User: What chemical problem does this site on the ribonuclease VapC from Methylobacterium pose for a minibinder?

Target sequence: MSRIYCDTNILLPAFVKEAESLRIEAWLHDPAVQPVLSDLVVLEFSATLSRLVRERRAKVDEAREVVRVFTIWRQARGRPLTITRQMFALARIIVEDATLGVRGPDALHLALLQVTGLPFATFDARLARAAAGLGLTTMEPPPL

Starting binder: MNQDVFDMFMRVARHVLPVAIANASLETGEKLARAIRSALRKAKDEGHKRQLRELLRATEKFLREARRAKGL

This is the structural model for those sequences.
Amino acid sequence: MSRIYCDTNILLPAFVKEAESLRIEAWLHDPAVQPVLSDLVVLEFSATLSRLVRERRAKVDEAREVVRVFTIWRQARGRPLTITRQMFALARIIVEDATLGVRGPDALHLALLQVTGLPFATFDARLARAAAGLGLTTMEPPPL
Amino acid sequence: MNQDVFDMFMRVARHVLPVAIANASLETGEKLARAIRSALRKAKDEGHKRQLRELLRATEKFLREARRAKGL
Repeated sequence: MSRIYCDTNILLPAFVKEAESLRIEAWLHDPAVQPVLSDLVVLEFSATLSRLVRERRAKVDEAREVVRVFTIWRQARGRPLTITRQMFALARIIVEDATLGVRGPDALHLALLQVTGLPFATFDARLARAAAGLGLTTMEPPPL
Repeated sequence: MNQDVFDMFMRVARHVLPVAIANASLETGEKLARAIRSALRKAKDEGHKRQLRELLRATEKFLREARRAKGL
């Protein structure tokens, strides 16, 4: 079983009907894969649903139900990752590096990766570029 | 629940049940059943209700079998 750090951007296609949705669903549920899902991912997923509410594409109680079942899935399928003060301190250093051009949440993902050494799956090109700039291992889910 | 939100819910929920079964986890199955019942009480679309009821029936079947296997 391979532990792979997953950010919110790799998870969102499983919930949006696009060509990548089937590929991501198959990969996330492959018994050989154990997704590592930090609390930052849950926060970012909740923020995505909150945006749908502000855009009047969802009601608040509906969004809460999706977050509820996502949390159950994460607890049952994923491996949690505790965010430490060290990771926040590293994220500050990363965000202050203007050559990387990343925002706070992205810097925290990168700090988590630096501390854990986990391979990283994302569809966010800016985040992937910053990870490569830090010498971190990135990957794409395999094709169907 | 609009269709996009319902699709998100169902995609996640449908993957919880196989994980609960593989882990023989009553806790996960019970949490899933509660989430489905909550969504069902709020559902207005008859097609959505049908899909939620189908998943709930499968989840409840797992729970009955798992409890019986554990002597609960």

Reply: The binder has to cover a greasy surface with a charged rim. The target's Phe15, Val66, Val69, Ile72 and Trp73 are largely nonpolar, while Glu25, Glu62, Glu65 and Arg68 need water or polar partners. The binder's first helix lies along the nonpolar stretch, and its second runs beside Glu65, Arg68 and Gln75. Every structure and binding outcome here is predicted from a modelled interface, not measured.

User: What does F9Y+K42N do?

Reply: Predicted binding is essentially unchanged, so the starting design stays. The binder's Tyr9 rests against the target's Glu65, Val66 and Val69 just as Phe9 does, with no new bond from its hydroxyl. Asn42 gives up Lys42's salt bridge to Glu65, which suggests that this charge pair is dispensable.

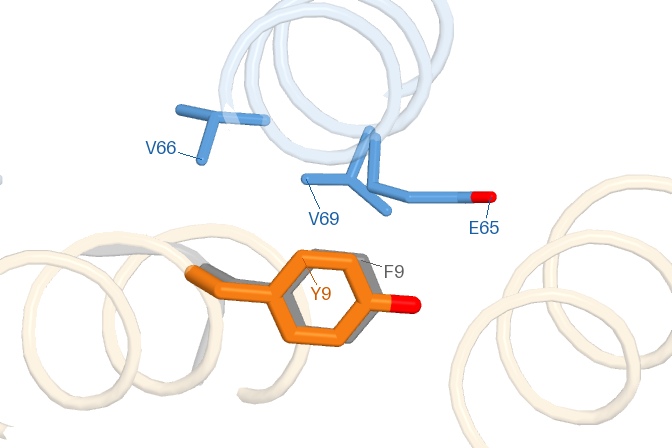
F9Y beside the target's Glu65, Val66 and Val69, with the old side chain gray, the new one orange and target residues blue. These views use one predicted model apiece and draw its polar contacts as dashes; the text follows the consensus of the predictions, so the two can differ.

User: And V5F+M8R+H15Y?

Reply: This variant is predicted to destabilize the complex severely, and it has no reliable modelled placement. The binder's original Met8 nestles among the target's Phe15, Leu49, Leu52 and Val66, where arginine would plausibly bury a charge. However, Val5's contacts with Ala58 and Glu62 and His15's hydrogen bond to the target's His29 are also at stake, so no single substitution can be blamed.

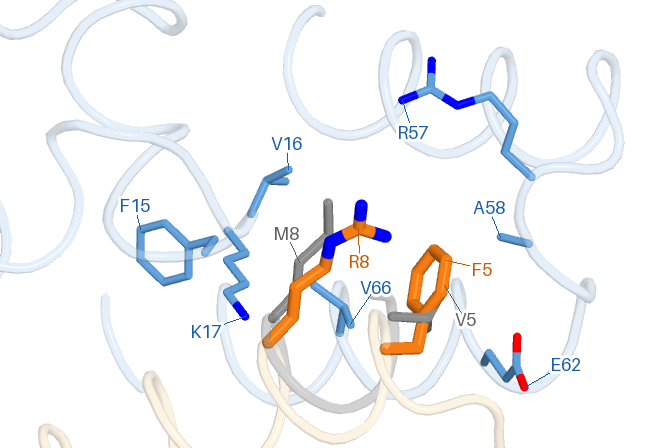
M8R and V5F near the target's Phe15, Ala58, Glu62 and Val66.

User: How does A35T fare?

Reply: The predicted effect is neutral, and it is not kept. The binder's Thr35 leans on the target's Arg68, as alanine does. The binder's Arg34 no longer sits near the like-charged Arg68, but that brings no evident benefit.

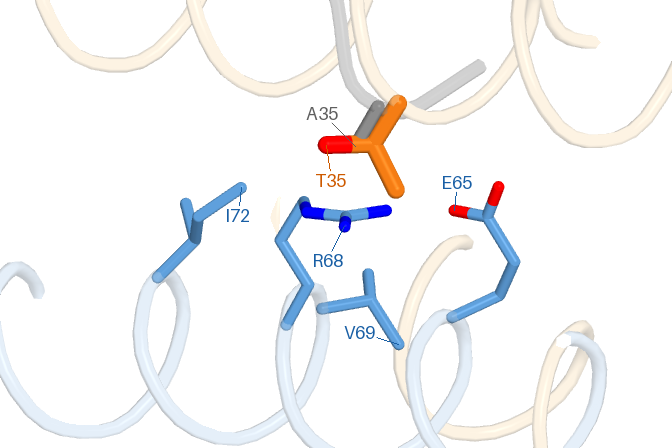
A35T with the target's Glu65, Arg68, Val69 and Ile72.

User: What about H15F?

Reply: It is predicted to bind more weakly and is dropped. The binder's new phenylalanine touches the target's Glu25, His29 and Trp73, but can hydrogen-bond to His29 only through its backbone. The binder's Met1 also loses a hydrogen bond to Glu62, and Arg11 loses its hold on the target's Ala14 and Phe15. Histidine's smaller, polar ring probably suits this edge better.

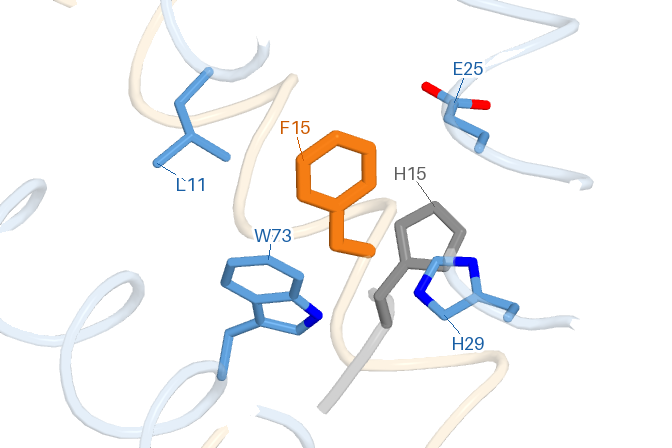
H15F among the target's Glu25, His29 and Trp73.

User: What happens with V5R?

Reply: The predicted effect is strongly negative, with no dependable binding arrangement. The binder's Val5 sits against the target's Ala58 and Glu62. Although that glutamate might seem a partner for arginine, Leu49, Leu52 and Val53 lie close by, and a charged group probably fits poorly among them.

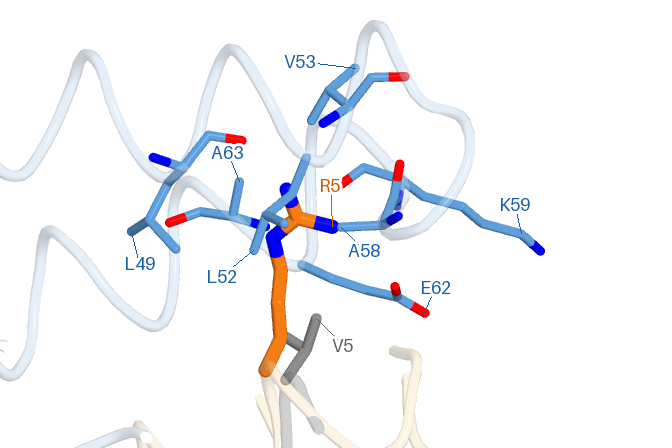
V5R laid onto the earlier design's pose, near the target's Leu49, Leu52, Ala58 and Glu62.

User: And D4Q+M8N+R11F?

Reply: The variant is predicted to bind far more weakly, and its position on the target is uncertain. The binder's Asp4 only grazes the target's Arg57, but Arg11 supplies a salt bridge to Glu25 and a hydrogen bond to Ala14's backbone, both impossible for a phenylalanine side chain. Asn8 is also shorter and more polar than methionine. Losing Met8's nonpolar contacts is a plausible cause, though it is not isolated.

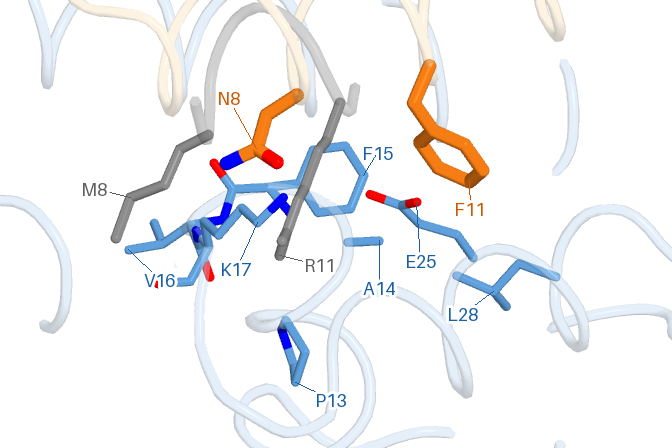
R11F and M8N near the target's Ala14, Phe15, Lys17 and Glu25.

User: What does F9W+V19I do?

Reply: The pair is predicted to stabilize the complex, and this becomes the best design so far. The binder's Trp9 still covers the target's Glu65, Val66 and Val69, and adds a hydrogen bond to Glu65's backbone. Ile19 meets Ala76 and Arg77 as valine does, with one more carbon. Either enlargement could improve the fit, and the gain comes despite the binder's His15 losing its hydrogen bond to His29 in this model.

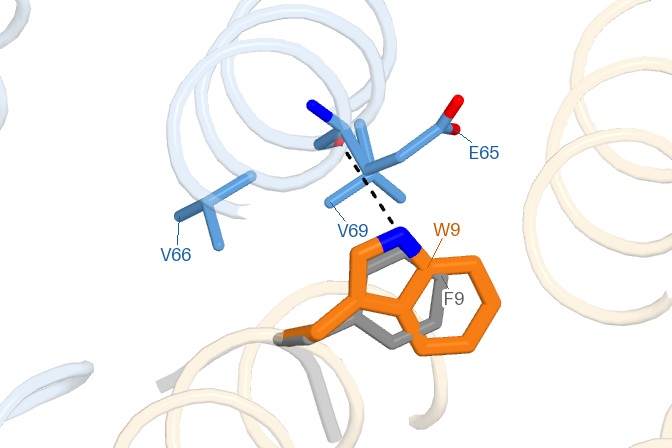
F9W beside the target's Glu65, Val66 and Val69.

User: What about N23D on that design?

Reply: The complex is predicted to be about as stable, so Asn23 stays. Either side chain merely brushes the target's Ala76, and the added charge finds no partner.

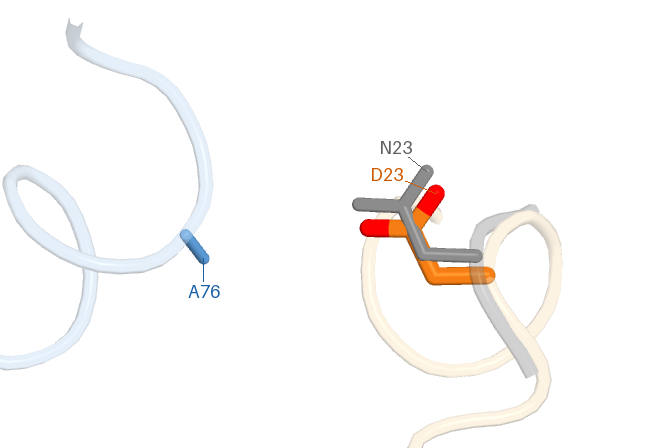
N23D near the target's Ala76.

User: How does R11E+K31S+K42L fare?

Reply: The predicted effect is negligible, and none is carried forward. The binder's Glu11 still touches the target's Phe15, but replaces a salt bridge to Glu25 with a like-charge pairing. Ser31 stays against Ile72 while losing the hydrogen bond to Gln75, and Leu42 trades a salt bridge to Glu65 for plain contact with Asp61 and Glu65. These polar links seem to add little, perhaps because water competes for them, though gains and losses could be cancelling.

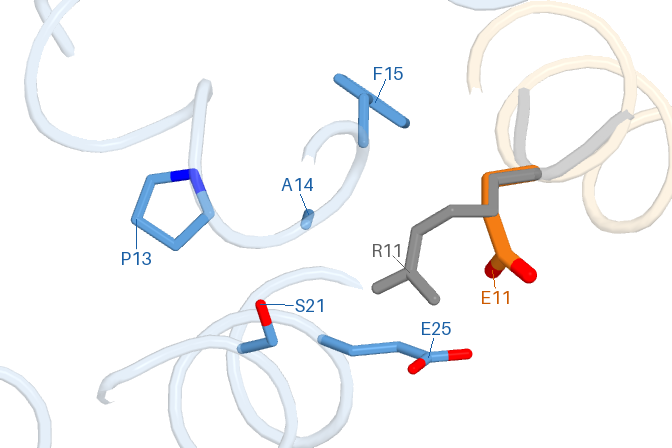
R11E near the target's Ala14, Phe15 and Glu25.

User: And V16K+I19L?

Reply: It is predicted to destabilize the complex greatly, leaving no trustworthy docked structure. The binder's Val16 lies against the target's Ile72 and Trp73, where lysine would bring charge to a nonpolar surface. That is the likelier problem, although leucine's different branching could also disturb Ile19's fit against Ala76 and Arg77.

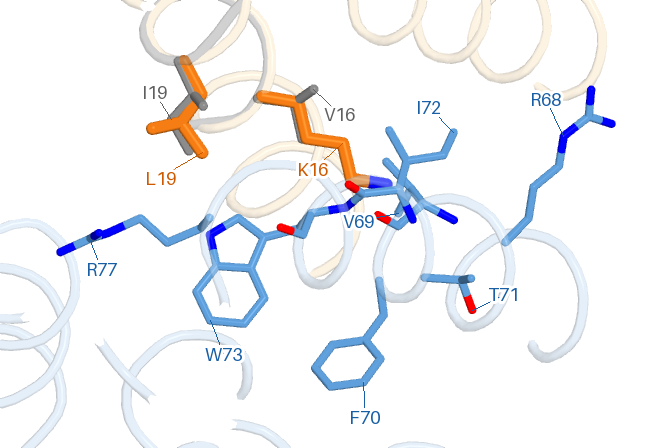
I19L and V16K laid onto the earlier design's pose, near the target's Ile72, Trp73 and Arg77.

User: What happens with V5F+V16I+S38H?

Reply: This variant is predicted to bind more tightly and becomes the best design so far. The binder's Phe5 keeps valine's contacts with the target's Ala58 and Glu62 and extends to Leu52, Val53, Arg56, Ala63 and Val66. Ile16 adds Val69 to its contacts with Ile72 and Trp73, while His38 preserves serine's hydrogen bond to Glu65. The binder's Asp4 gains a salt bridge to Arg56, and some hydrogen bonds disappear, including Trp9's.

Fuller nonpolar coverage is a reasonable explanation, but the credit belongs to the set. Phe5 is evidently tolerated, which points toward M8R or H15Y in the earlier V5F variant.

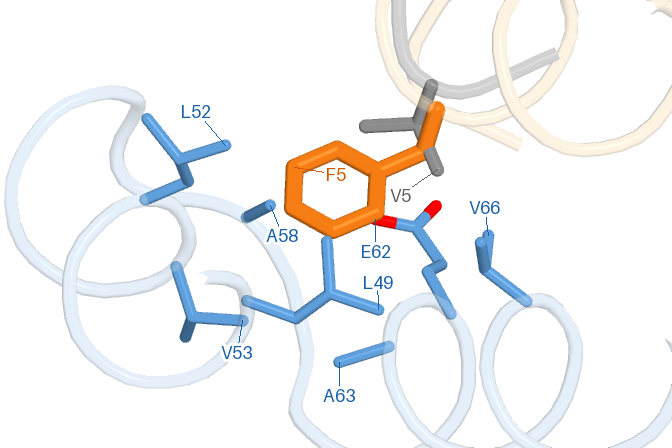
V5F among the target's Leu52, Val53, Ala58, Glu62, Ala63 and Val66.

User: What about D4Q+V12W+K31F?

Reply: The predicted effect is sharply negative, and no convincing complex emerges. The binder's Val12 fits between the target's Phe15, Val69 and Trp73, where tryptophan may be too bulky. Gln4 also cannot form Asp4's salt bridge to Arg56, nor Phe31 the lysine's hydrogen bond to Gln75, so crowding is only one candidate.

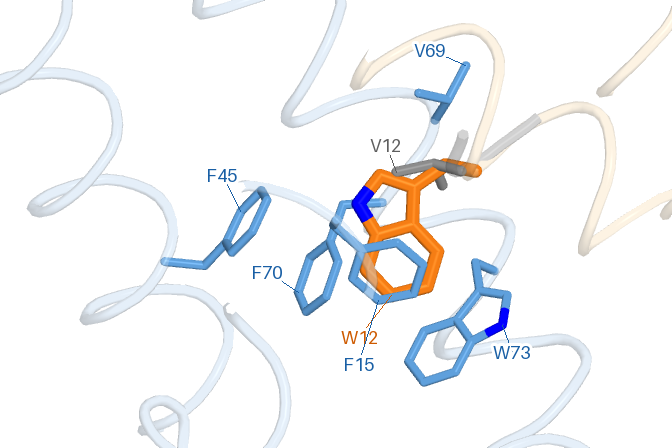
V12W laid onto the earlier design's pose, among the target's Phe15, Val69 and Trp73.

User: And H15Y by itself?

Reply: It is predicted to bind much more weakly, so histidine stays. The binder's Tyr15 lies against the target's Glu25 and His29 without histidine's hydrogen bond to His29. Contacts shift farther away too: the binder's Asp4 loses its salt bridge, while Asn2 and Trp9 regain hydrogen bonds. Together with H15F, this suggests that larger rings suit the position poorly, though the contacts do not fully explain so large a drop.

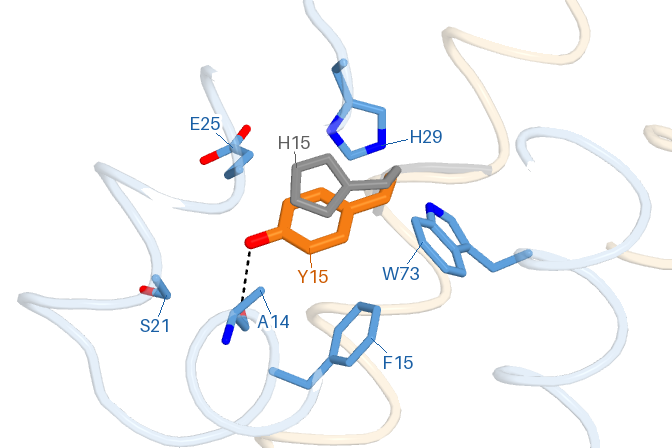
H15Y near the target's Glu25, His29 and Trp73.

User: What does F5R+A35K do?

Reply: These substitutions are predicted to destabilize the complex heavily, with the binder's placement unresolved. Arg5 replaces the ring that covers the target's Leu52, Val53 and Val66, echoing V5R. The binder's Ala35 scarcely reaches Ile72, and lysine there might be repelled by the target's Arg68, but Arg5 could well account for the loss alone.

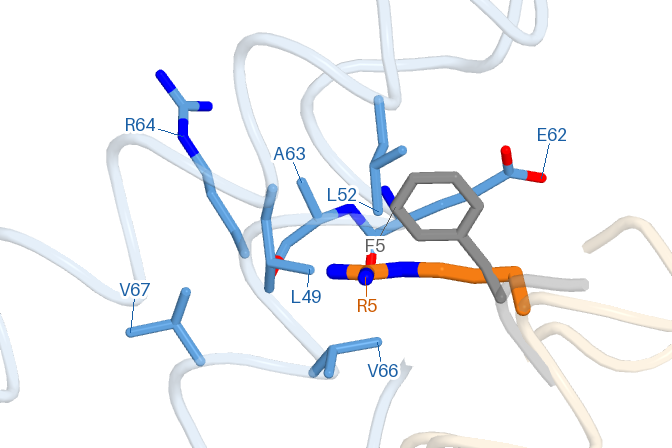
F5R laid onto the earlier design's pose, near the target's Leu52, Glu62, Ala63 and Val66.

User: How does V12I+I16E+I19L fare?

Reply: Predicted binding is far weaker, again without a credible arrangement. The binder's Glu16 would put a carboxylate where isoleucine meets the target's Val69, Ile72 and Trp73. Charges of both signs at position 16 thus accompany large losses, but both variants also contain I19L. Ile12 could additionally crowd the target's Phe15, so the cause remains an inference.

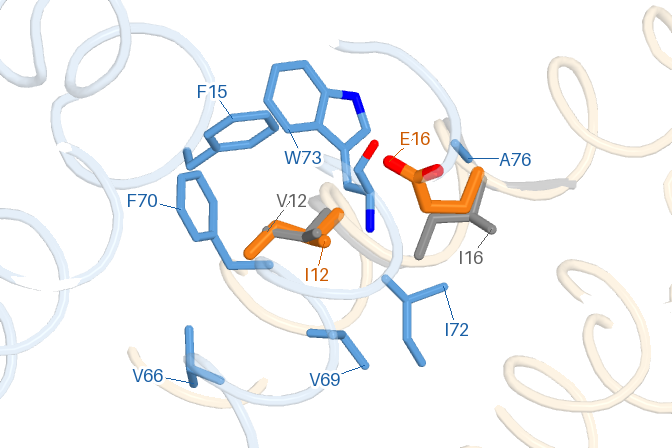
V12I and I16E laid onto the earlier design's pose, near the target's Phe15, Val69, Ile72 and Trp73.

User: And P18E?

Reply: The predicted effect is positive, and the substitution is kept. Neither proline nor glutamate at binder position 18 touches the target steadily, so direct contacts do not explain it. Proline lacks the backbone NH that a helix uses for hydrogen bonding, and replacing it may let the first helix settle differently. Consistent with that, the binder's Asp4 switches its salt bridge from the target's Arg56 to Lys17, and Phe5 exchanges Leu52 for the target's Val16.

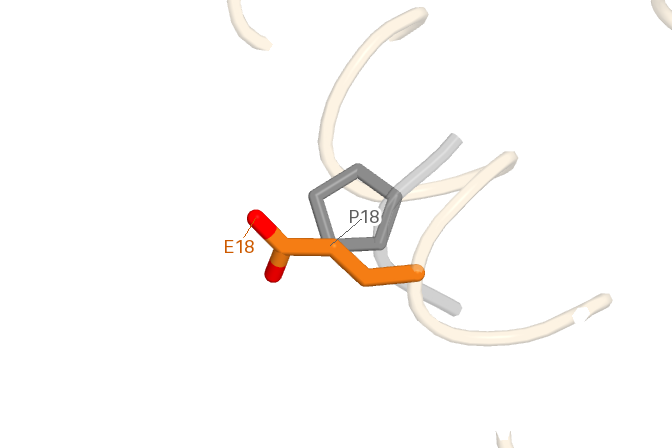
P18E, with no target residue close enough to be drawn.

User: Which design is best overall?

Reply: The one carrying V5F+F9W+V16I+P18E+V19I+S38H. It is predicted to bind far more tightly than the start, with a confidently modelled interface.

Final binder: MNQDFFDMWMRVARHILEIAIANASLETGEKLARAIRHALRKAKDEGHKRQLRELLRATEKFLREARRAKGL

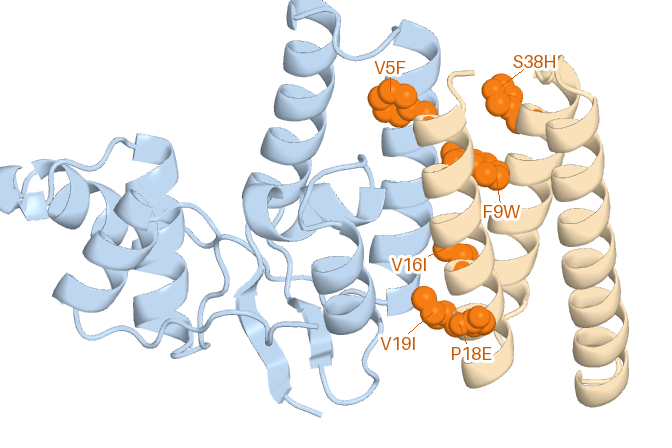
The whole final complex, with the target pale blue, the binder pale orange and side chains that differ from the start as orange spheres.

User: So what does this target want from a binder?

Reply: The predictions favor a nonpolar face along the binder's first helix. Phe5 covers the target's Val16, Ala58, Glu62 and Val66, Met8 lies along Ala14 through Lys17, and Trp9 meets Glu65 and Val69. A compact Val12 fits against Phe15 and Val69, Ile16 against Ile72 and Trp73, and Ile19 against Ala76 and Arg77. Most of these preferences are inferred from combined substitutions.

At the rim, the predictions favor the binder's His15 facing His29 and accommodate His38 bonding to Glu65 and Arg68. They prefer glutamate to proline at binder position 18, while positions 11, 23, 31, 35 and 42 tolerate some change. They argue most clearly against arginine at 5 and phenylalanine or tyrosine at 15, and more tentatively against polar or charged side chains at 8, charge at 16 and bulk at 12.